User: The target is phosphohistidine phosphatase SixA from Ferrimonas.

Target sequence: MQLFLMRHGEAGFDASVDSQRTLTDLGQREVMHMGAKLAPEFARCELALVSPYVRAQQSWVCLQASLPEGVAVETLDELVPDADPSLSHDVIAAYADTHGAERVLVVAHMPLLAYLVREFVPGIEPPLFATAAVAAIRTLPCAEFQWLKSPTVPALL

Starting minibinder: RPQRLSLRGQDAETAFSILQNLYRHRIARARSPAGRRRVRRQAEEWFEELSEQHPDSPGREEFRAFLAAQ

The two are predicted to dock like this:
């Protein structure tokens, strides 16, 4: 499986409930920039797994212009910020198996994403994700952390 | 506790397939006999809950056979 792990774009402090915080204008531009930058990587995506948090859902909406039509999308509670990374790993694998998906995108949060990379690539130091950053992992034939790419401020202006 | 996100809006066969694949991974990754028994019990609880919601699903029989083989 080819796996892409994305942190949601920058979010504001516009809500009393954390899960309801929305993307800033910058956060939306970050995600759209990364979608355009990584369009060749996303062109064959088959399945998107997205946290129920508003900022993750909005990031998914911003990203859709850079994905093929007909990508299956599922909202997963196991992708919330404080989710158990071991369970999140197994749920991602199970959804990929059920959908027959070889190329999967996850939109979620820190700190979960850092530990999720370690679940897929044992022994790696958990990487730090900037907002809208994307990590690429290949799970077969061997687990491999391929790269981590972040939006660049000049490109967002 | 049952995982609920992926099961809402799913047809019964998809829901049973997700649970079977989930517990296949969790059982394979269990580090102790006690951990394996705990994960297996969780799978049985999900089977009972989902079978009540979808008593006629062919996926029910597949998941039951999976549990019996573990």
């Amino acid at each position: 499986m080819q796996l892409f792990l994305m942190r949601h774009g920058e979010a504001g402090f516009d809500a009393s409930v954390d899960s309801q915080r929305t993307l800033t204008d910058l956060g939306q531009r970050e995600v759209m920039h990364m979608g355009a930058k990584l369009a060749p990587e996303f062109a064959r995506c088959e399945l998107a797994l997205v946290s129920p948090y508003v900022r993750a859902q909005q990031s998914w909406v911003c990203l859709q212009a850079s994905l093929p039509e007909g990508v299956a999308v599922e909202t997963l509670d196991e992708l919330v910020p404080d989710a158990d990374p071991s369970l999140s790993h197994d749920v991602i694998a199970a959804y990929a198996d059920t959908h027959g998906a070889e190329r999967v995108l996850v939109v979620a949060h820190m700190p979960l994403l850092a530990y999720l990379v370690r679940e897929f690539v044992p022994g790696i130091e958990p990487p730090l994700f900037a907002t809208a950053a994307v990590a690429a992992i290949r799970t077969l034939p061997c687990a491999e952390f391929q790269w981590l790419k972040s939006p660049t401020v000049p490109a967002l202006l | 506790r049952p995982q609920r996100l992926s099961l809402r809006g799913q047809d019964a066969e998809t829901a049973f397939s997700i649970l079977q694949n989930l517990y296949r991974h969790r059982i394979a990754r269990a580090r102790s006999p006690a951990g394996r028994r705990r994960v297996r019990r969780q799978a049985e609880e999900w089977f009972e809950e989902l079978s009540e919601q979808h008593p006629d699903s062919p996926g029910r029989e597949e998941f039951r056979a999976f549990l019996a083989a573990q």

All structures here are predicted, and the binding outcomes are computed from them rather than measured.

What do the binder replacements I18T and L22V do?

Model: In the binder's first helix, Ile18 rests on target Tyr95 and Thr98, with a backbone hydrogen bond to the latter, while Leu22 meets target Asp90 and Val91. The candidate comes out far behind in the prediction, with no reliable placement. Smaller side chains may leave this patch underfilled.

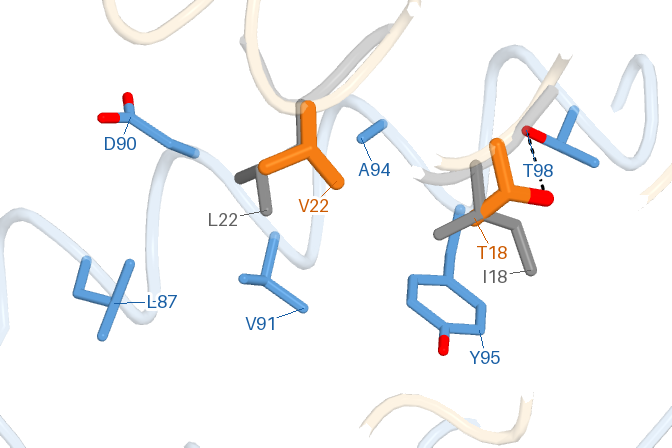
I18T and L22V near target Asp90, Val91, Tyr95 and Thr98, with old side chains gray, new ones orange and target residues blue. Throughout, dashed lines are the polar contacts of just the one model drawn; the discussion ignores those that don't recur across predictions.

User: What about R4M with R29Y?

Model: Binder Arg4, in a loop, has no steady partner; Arg29, in the first helix, hydrogen-bonds to target His89 and forms salt bridges with Asp90 and Glu119. The predicted loss is large, and the binding geometry uncertain. Removing positive charge beside those acids is a plausible cause.

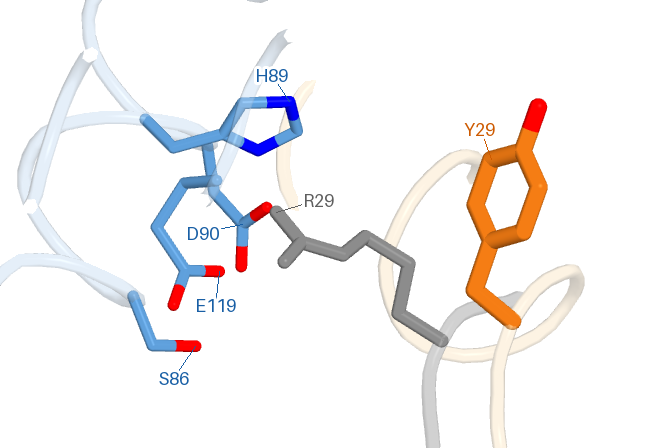
R29Y near target His89, Asp90 and Glu119.

User: And L5V with R29K?

Model: Binder Leu5 grazes target Glu78 from the loop, and Arg29 engages target His89, Asp90 and Glu119. The prediction is level, so the parent sequence stays. Val5 meets target Val91 and Lys29 keeps only the Asp90 salt bridge, suggesting that charge matters most there.

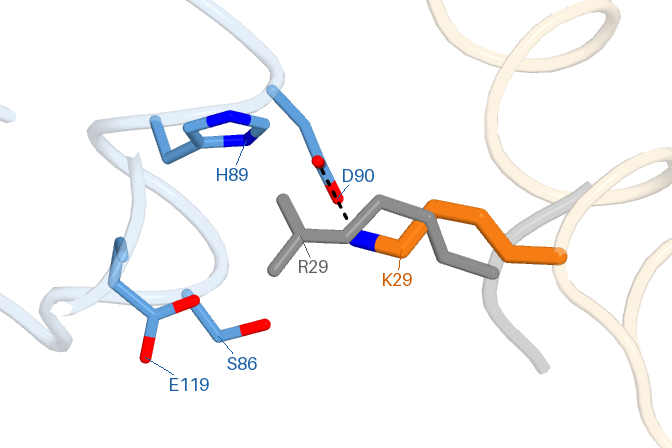
R29K beside target His89, Asp90 and Glu119.

User: How does N21M fare?

Model: Asn21, in the binder's first helix, lies against target Ala94 and Asp97 and hydrogen-bonds to Thr98. The replacement is predicted to destabilize the complex greatly. Methionine keeps the packing but loses Thr98, probably an important contact; binder Arg29 also stops packing against target Asp90.

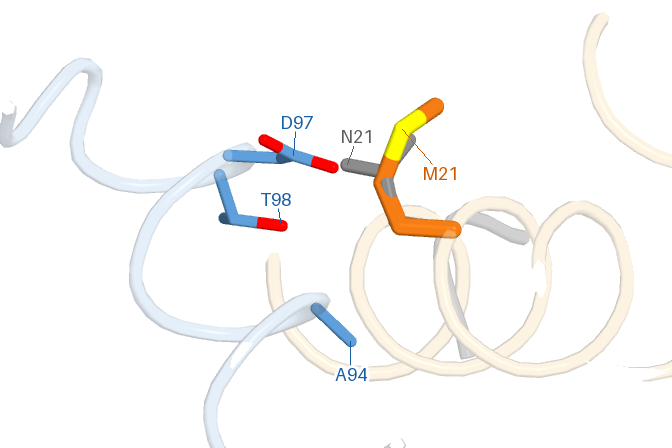
N21M beside target Ala94, Asp97 and Thr98.

User: R4N together with R26N?

Model: Binder Arg4 has no lasting contact, while Arg26, in the first helix, touches target Leu87 and forms a salt bridge with Asp90. This brings a large predicted loss. No dependable arrangement emerges, perhaps for lack of that charge pair, though neither replacement is tested alone.

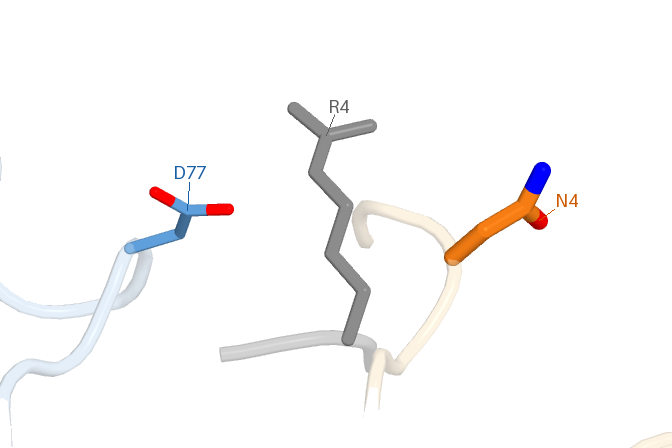
R4N near target Asp77, with the candidate overlaid on the parent's pose.

User: What happens with I18V and I27Y?

Model: Binder Ile18 sits on target Tyr95 and Thr98; Ile27, in the same helix, has no steady target contact. The candidate comes out ahead in the prediction and becomes the parent sequence. Val18 keeps the old contacts, and Tyr27 adds none. Binder Gln3 and Ser6 gain hydrogen bonds to target Asp84 and Asp77, respectively, and binder Gln10 meets target Tyr95, while Ser6 loses its Tyr95 bond and binder Arg29 loses packing. The loop may settle better, but neither replacement can take sole credit.

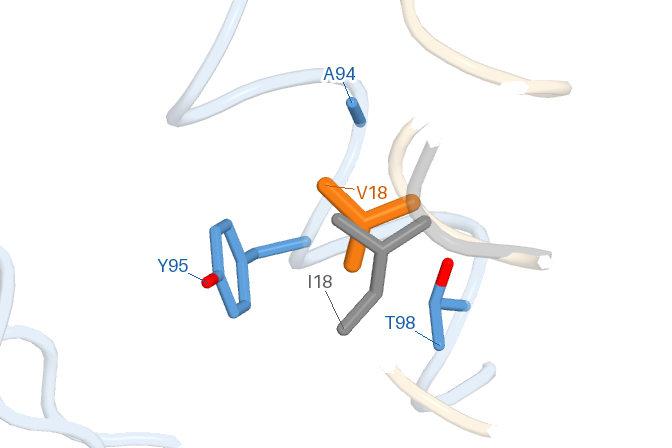
I18V against target Tyr95 and Thr98.

User: How about V18Y with L22W?

Model: Binder Val18 covers target Tyr95 and Thr98, and Leu22 covers target Asp90 and Val91. The predicted loss is large, with no trustworthy placement. These closely fitted sites probably cannot accommodate both bulky rings.

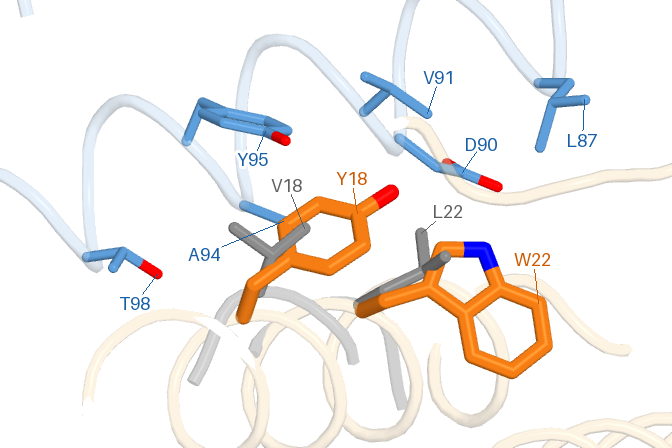
V18Y and L22W near target Asp90, Val91, Tyr95 and Thr98.

User: What does N21H do?

Model: Binder Asn21 touches target Ala94 and Asp97 and bonds to Thr98. Predicted stability is about unchanged, and asparagine stays. Histidine lacks the hydrogen bond but nestles against all those residues, so packing against Thr98 may compensate.

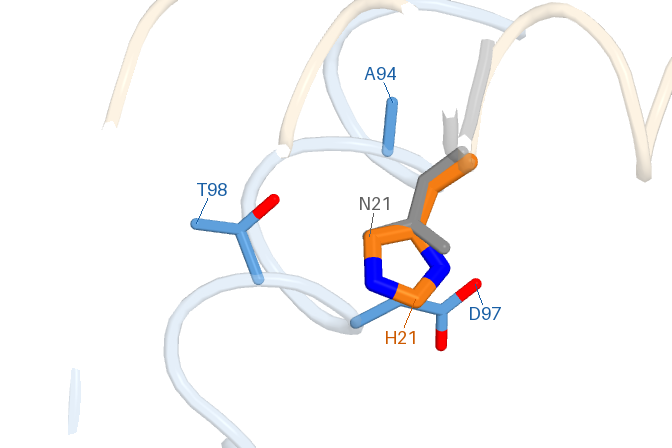
N21H beside target Ala94, Asp97 and Thr98.

User: And N21D?

Model: Binder Asn21 again starts against target Ala94, Asp97 and Thr98. This candidate falls far behind in the prediction and has no reliable pose. Aspartate is similar in size, but its negative charge probably repels Asp97.

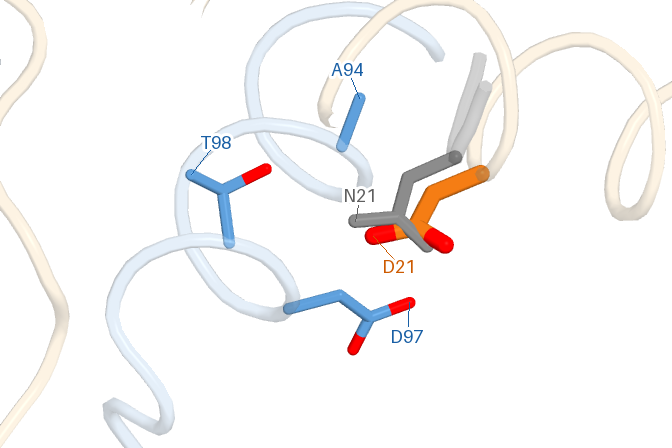
N21D overlaid on the parent's pose, near target Ala94, Asp97 and Thr98.

User: N21S combined with R29G?

Model: Binder Asn21 bonds to target Thr98, and Arg29 pairs with target Asp90. The combination is predicted to destabilize the complex. Ser21 touches target Ala94 and bonds to Asp97 but misses Thr98, Gly29 has no steady partner, and binder His25 loses target Ala93 and Asp97. The helix's grip seems to loosen along its length.

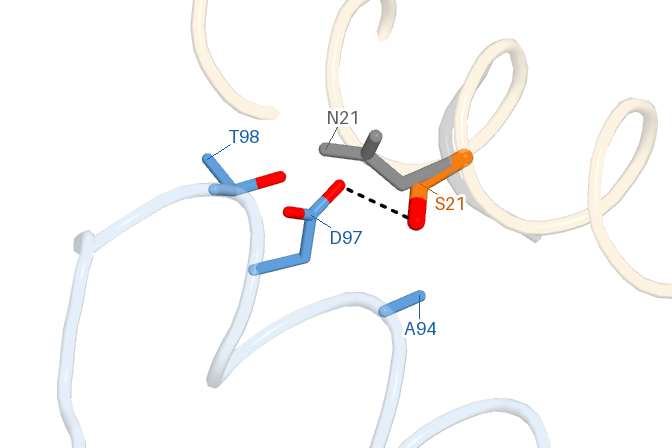
N21S near target Ala94, Asp97 and Thr98.

User: What about G59A?

Model: Gly59 lies in the binder's third helix, away from the target. The result is a predicted gain, and Ala59 joins the parent sequence. It makes no target contact itself, though binder Leu7 now meets target Tyr95, and Arg29 regains packing against target His89 and Asp90. Alanine favors helices more than glycine does and may steady the fold.

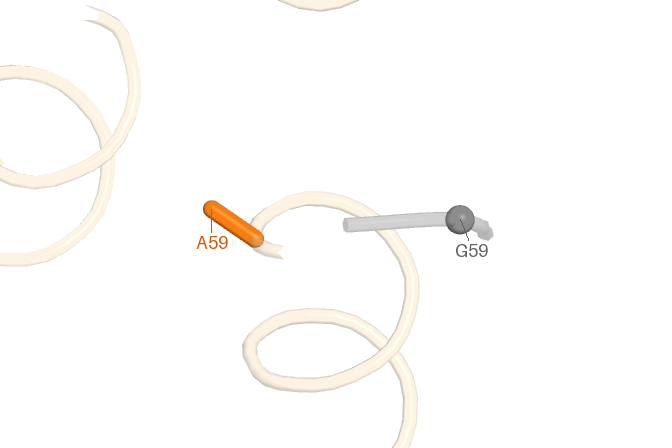
G59A with the old binder overlaid on the new pose and no target residue close enough to draw.

User: V18I with N21G?

Model: Binder Val18 and Asn21 both bond to target Thr98, the former through the backbone. The pair is predicted to destabilize the complex severely. Ile18 keeps the packing without the bond, Gly21 only brushes target Ala94, and binder Ser17 loses contacts with Thr98. Since the starting design accommodates isoleucine, glycine is the likelier cause.

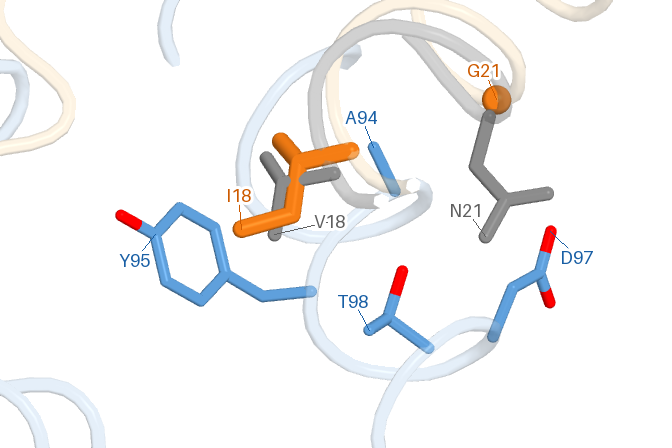
V18I and N21G near target Ala94, Tyr95, Asp97 and Thr98.

User: How do Q10R and H25Y fare?

Model: Binder Gln10 hydrogen-bonds from the loop to target Glu74; His25, in the first helix, touches target Ala93 and bonds to Asp97. The candidate comes out behind in the prediction. Arg10 forms a salt bridge with Glu74 and bonds to target Thr75 and Tyr95, while Tyr25 keeps histidine's partners and adds target Ala94. However, binder Ser17 loses its backbone bond to target Thr98, and Arg29 its packing against target Asp90, so the larger residues may unseat the helix.

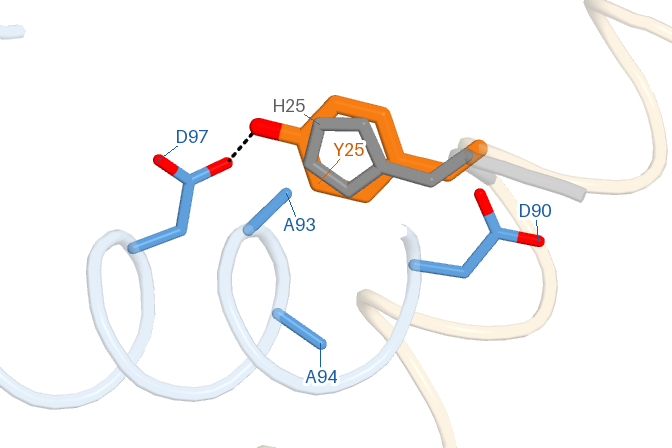
H25Y beside target Ala93, Ala94 and Asp97.

User: And Q10L with A34G?

Model: Binder Gln10 bonds to target Glu74, while Ala34, in the second helix, has no steady target partner. The pair is predicted to stabilize the complex and is carried forward. Leu10 lies against target Tyr95, and Gly34 remains unengaged. Covering the aromatic ring may outweigh the lost bond, although the replacements are not separated.

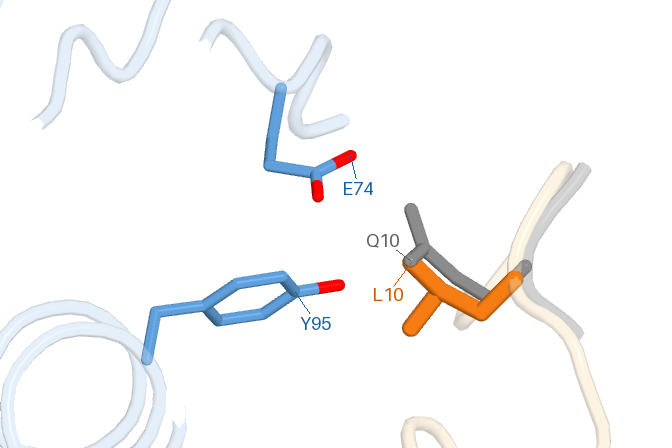
Q10L near target Glu74 and Tyr95.

User: What about Q3R with D11P?

Model: In the binder's loop, Gln3 hydrogen-bonds to target Asp84, and Asp11 has no regular partner. The prediction is essentially a tie, leaving the parent sequence in place. Arg3 forms a salt bridge with Asp84, apparently an even trade, and Pro11 adds no contact.

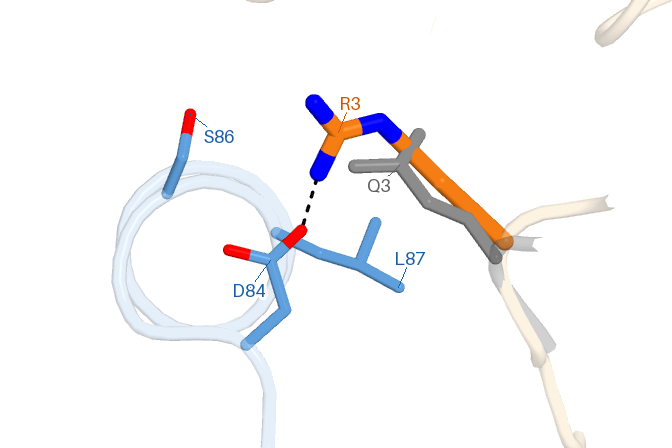
Q3R near target Asp84, Ser86 and Leu87.

User: D11P alone?

Model: Binder Asp11 makes no steady target contact. The candidate is about level in the prediction and is not kept. Proline is likewise unengaged, and the loop seems to tolerate its rigidity.

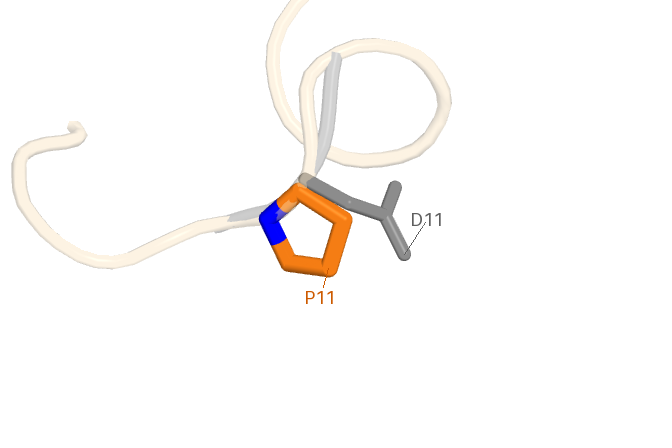
D11P, with no target residue close enough to draw.

User: Q3R with R40L?

Model: Binder Gln3 bonds to target Asp84; Arg40, in the second helix, has no lasting target contact. This is a predicted loss. Arg3 now rests on target Leu87 instead of pairing with Asp84, and Leu40 stays off the interface. Because Q3R is tolerated alongside D11P, R40L may act indirectly, but the contacts do not show how.

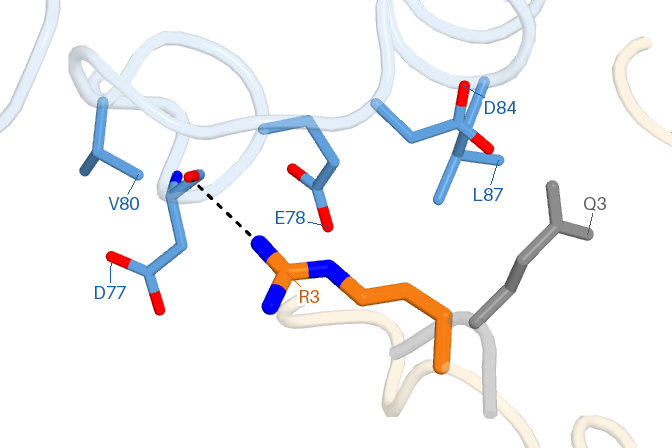
Q3R near target Glu78, Asp84 and Leu87.

User: Which design is best overall, and what does this target want?

Model: The best carries Q10L, I18V, I27Y, A34G and G59A. It comes out far ahead of the start in the prediction, with a confidently modelled interface.

Final sequence: RPQRLSLRGLDAETAFSVLQNLYRHRYARARSPGGRRRVRRQAEEWFEELSEQHPDSPAREEFRAFLAAQ

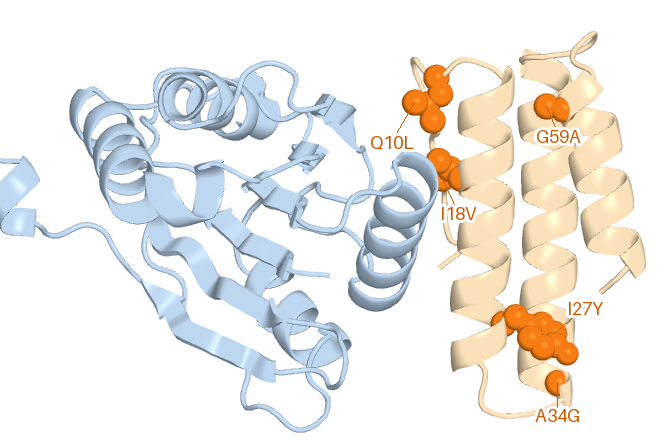
The final complex, with the target pale blue, the binder pale orange and side chains that differ from the start as orange spheres.

The predictions favor a binder helix lying along target Asp90 to Thr98. They prefer moderately sized hydrophobic residues at binder positions 18 and 22, here valine and leucine, and asparagine or histidine at 21 to reach Thr98, which binder Ser17 also holds. Binder His25 bonds to target Asp97, while positive side chains at 26 and 29 suit the acidic area around Asp90.

In the favored binder loop, Leu7 and Leu10 cover target Tyr95, Gln3 bonds to target Asp84, and Ser6 and Arg8 engage target Asp77. Farther along, binder Trp46 rests on target Leu87, and alanine is preferred to glycine at 59, outside the interface.

The predictions argue against shrinking or greatly enlarging binder positions 18 and 22 together, placing an acid at 21, or giving up contact with target Thr98. Removing the positive charge at binder position 26 or 29 also looks costly, though that evidence comes only from paired replacements.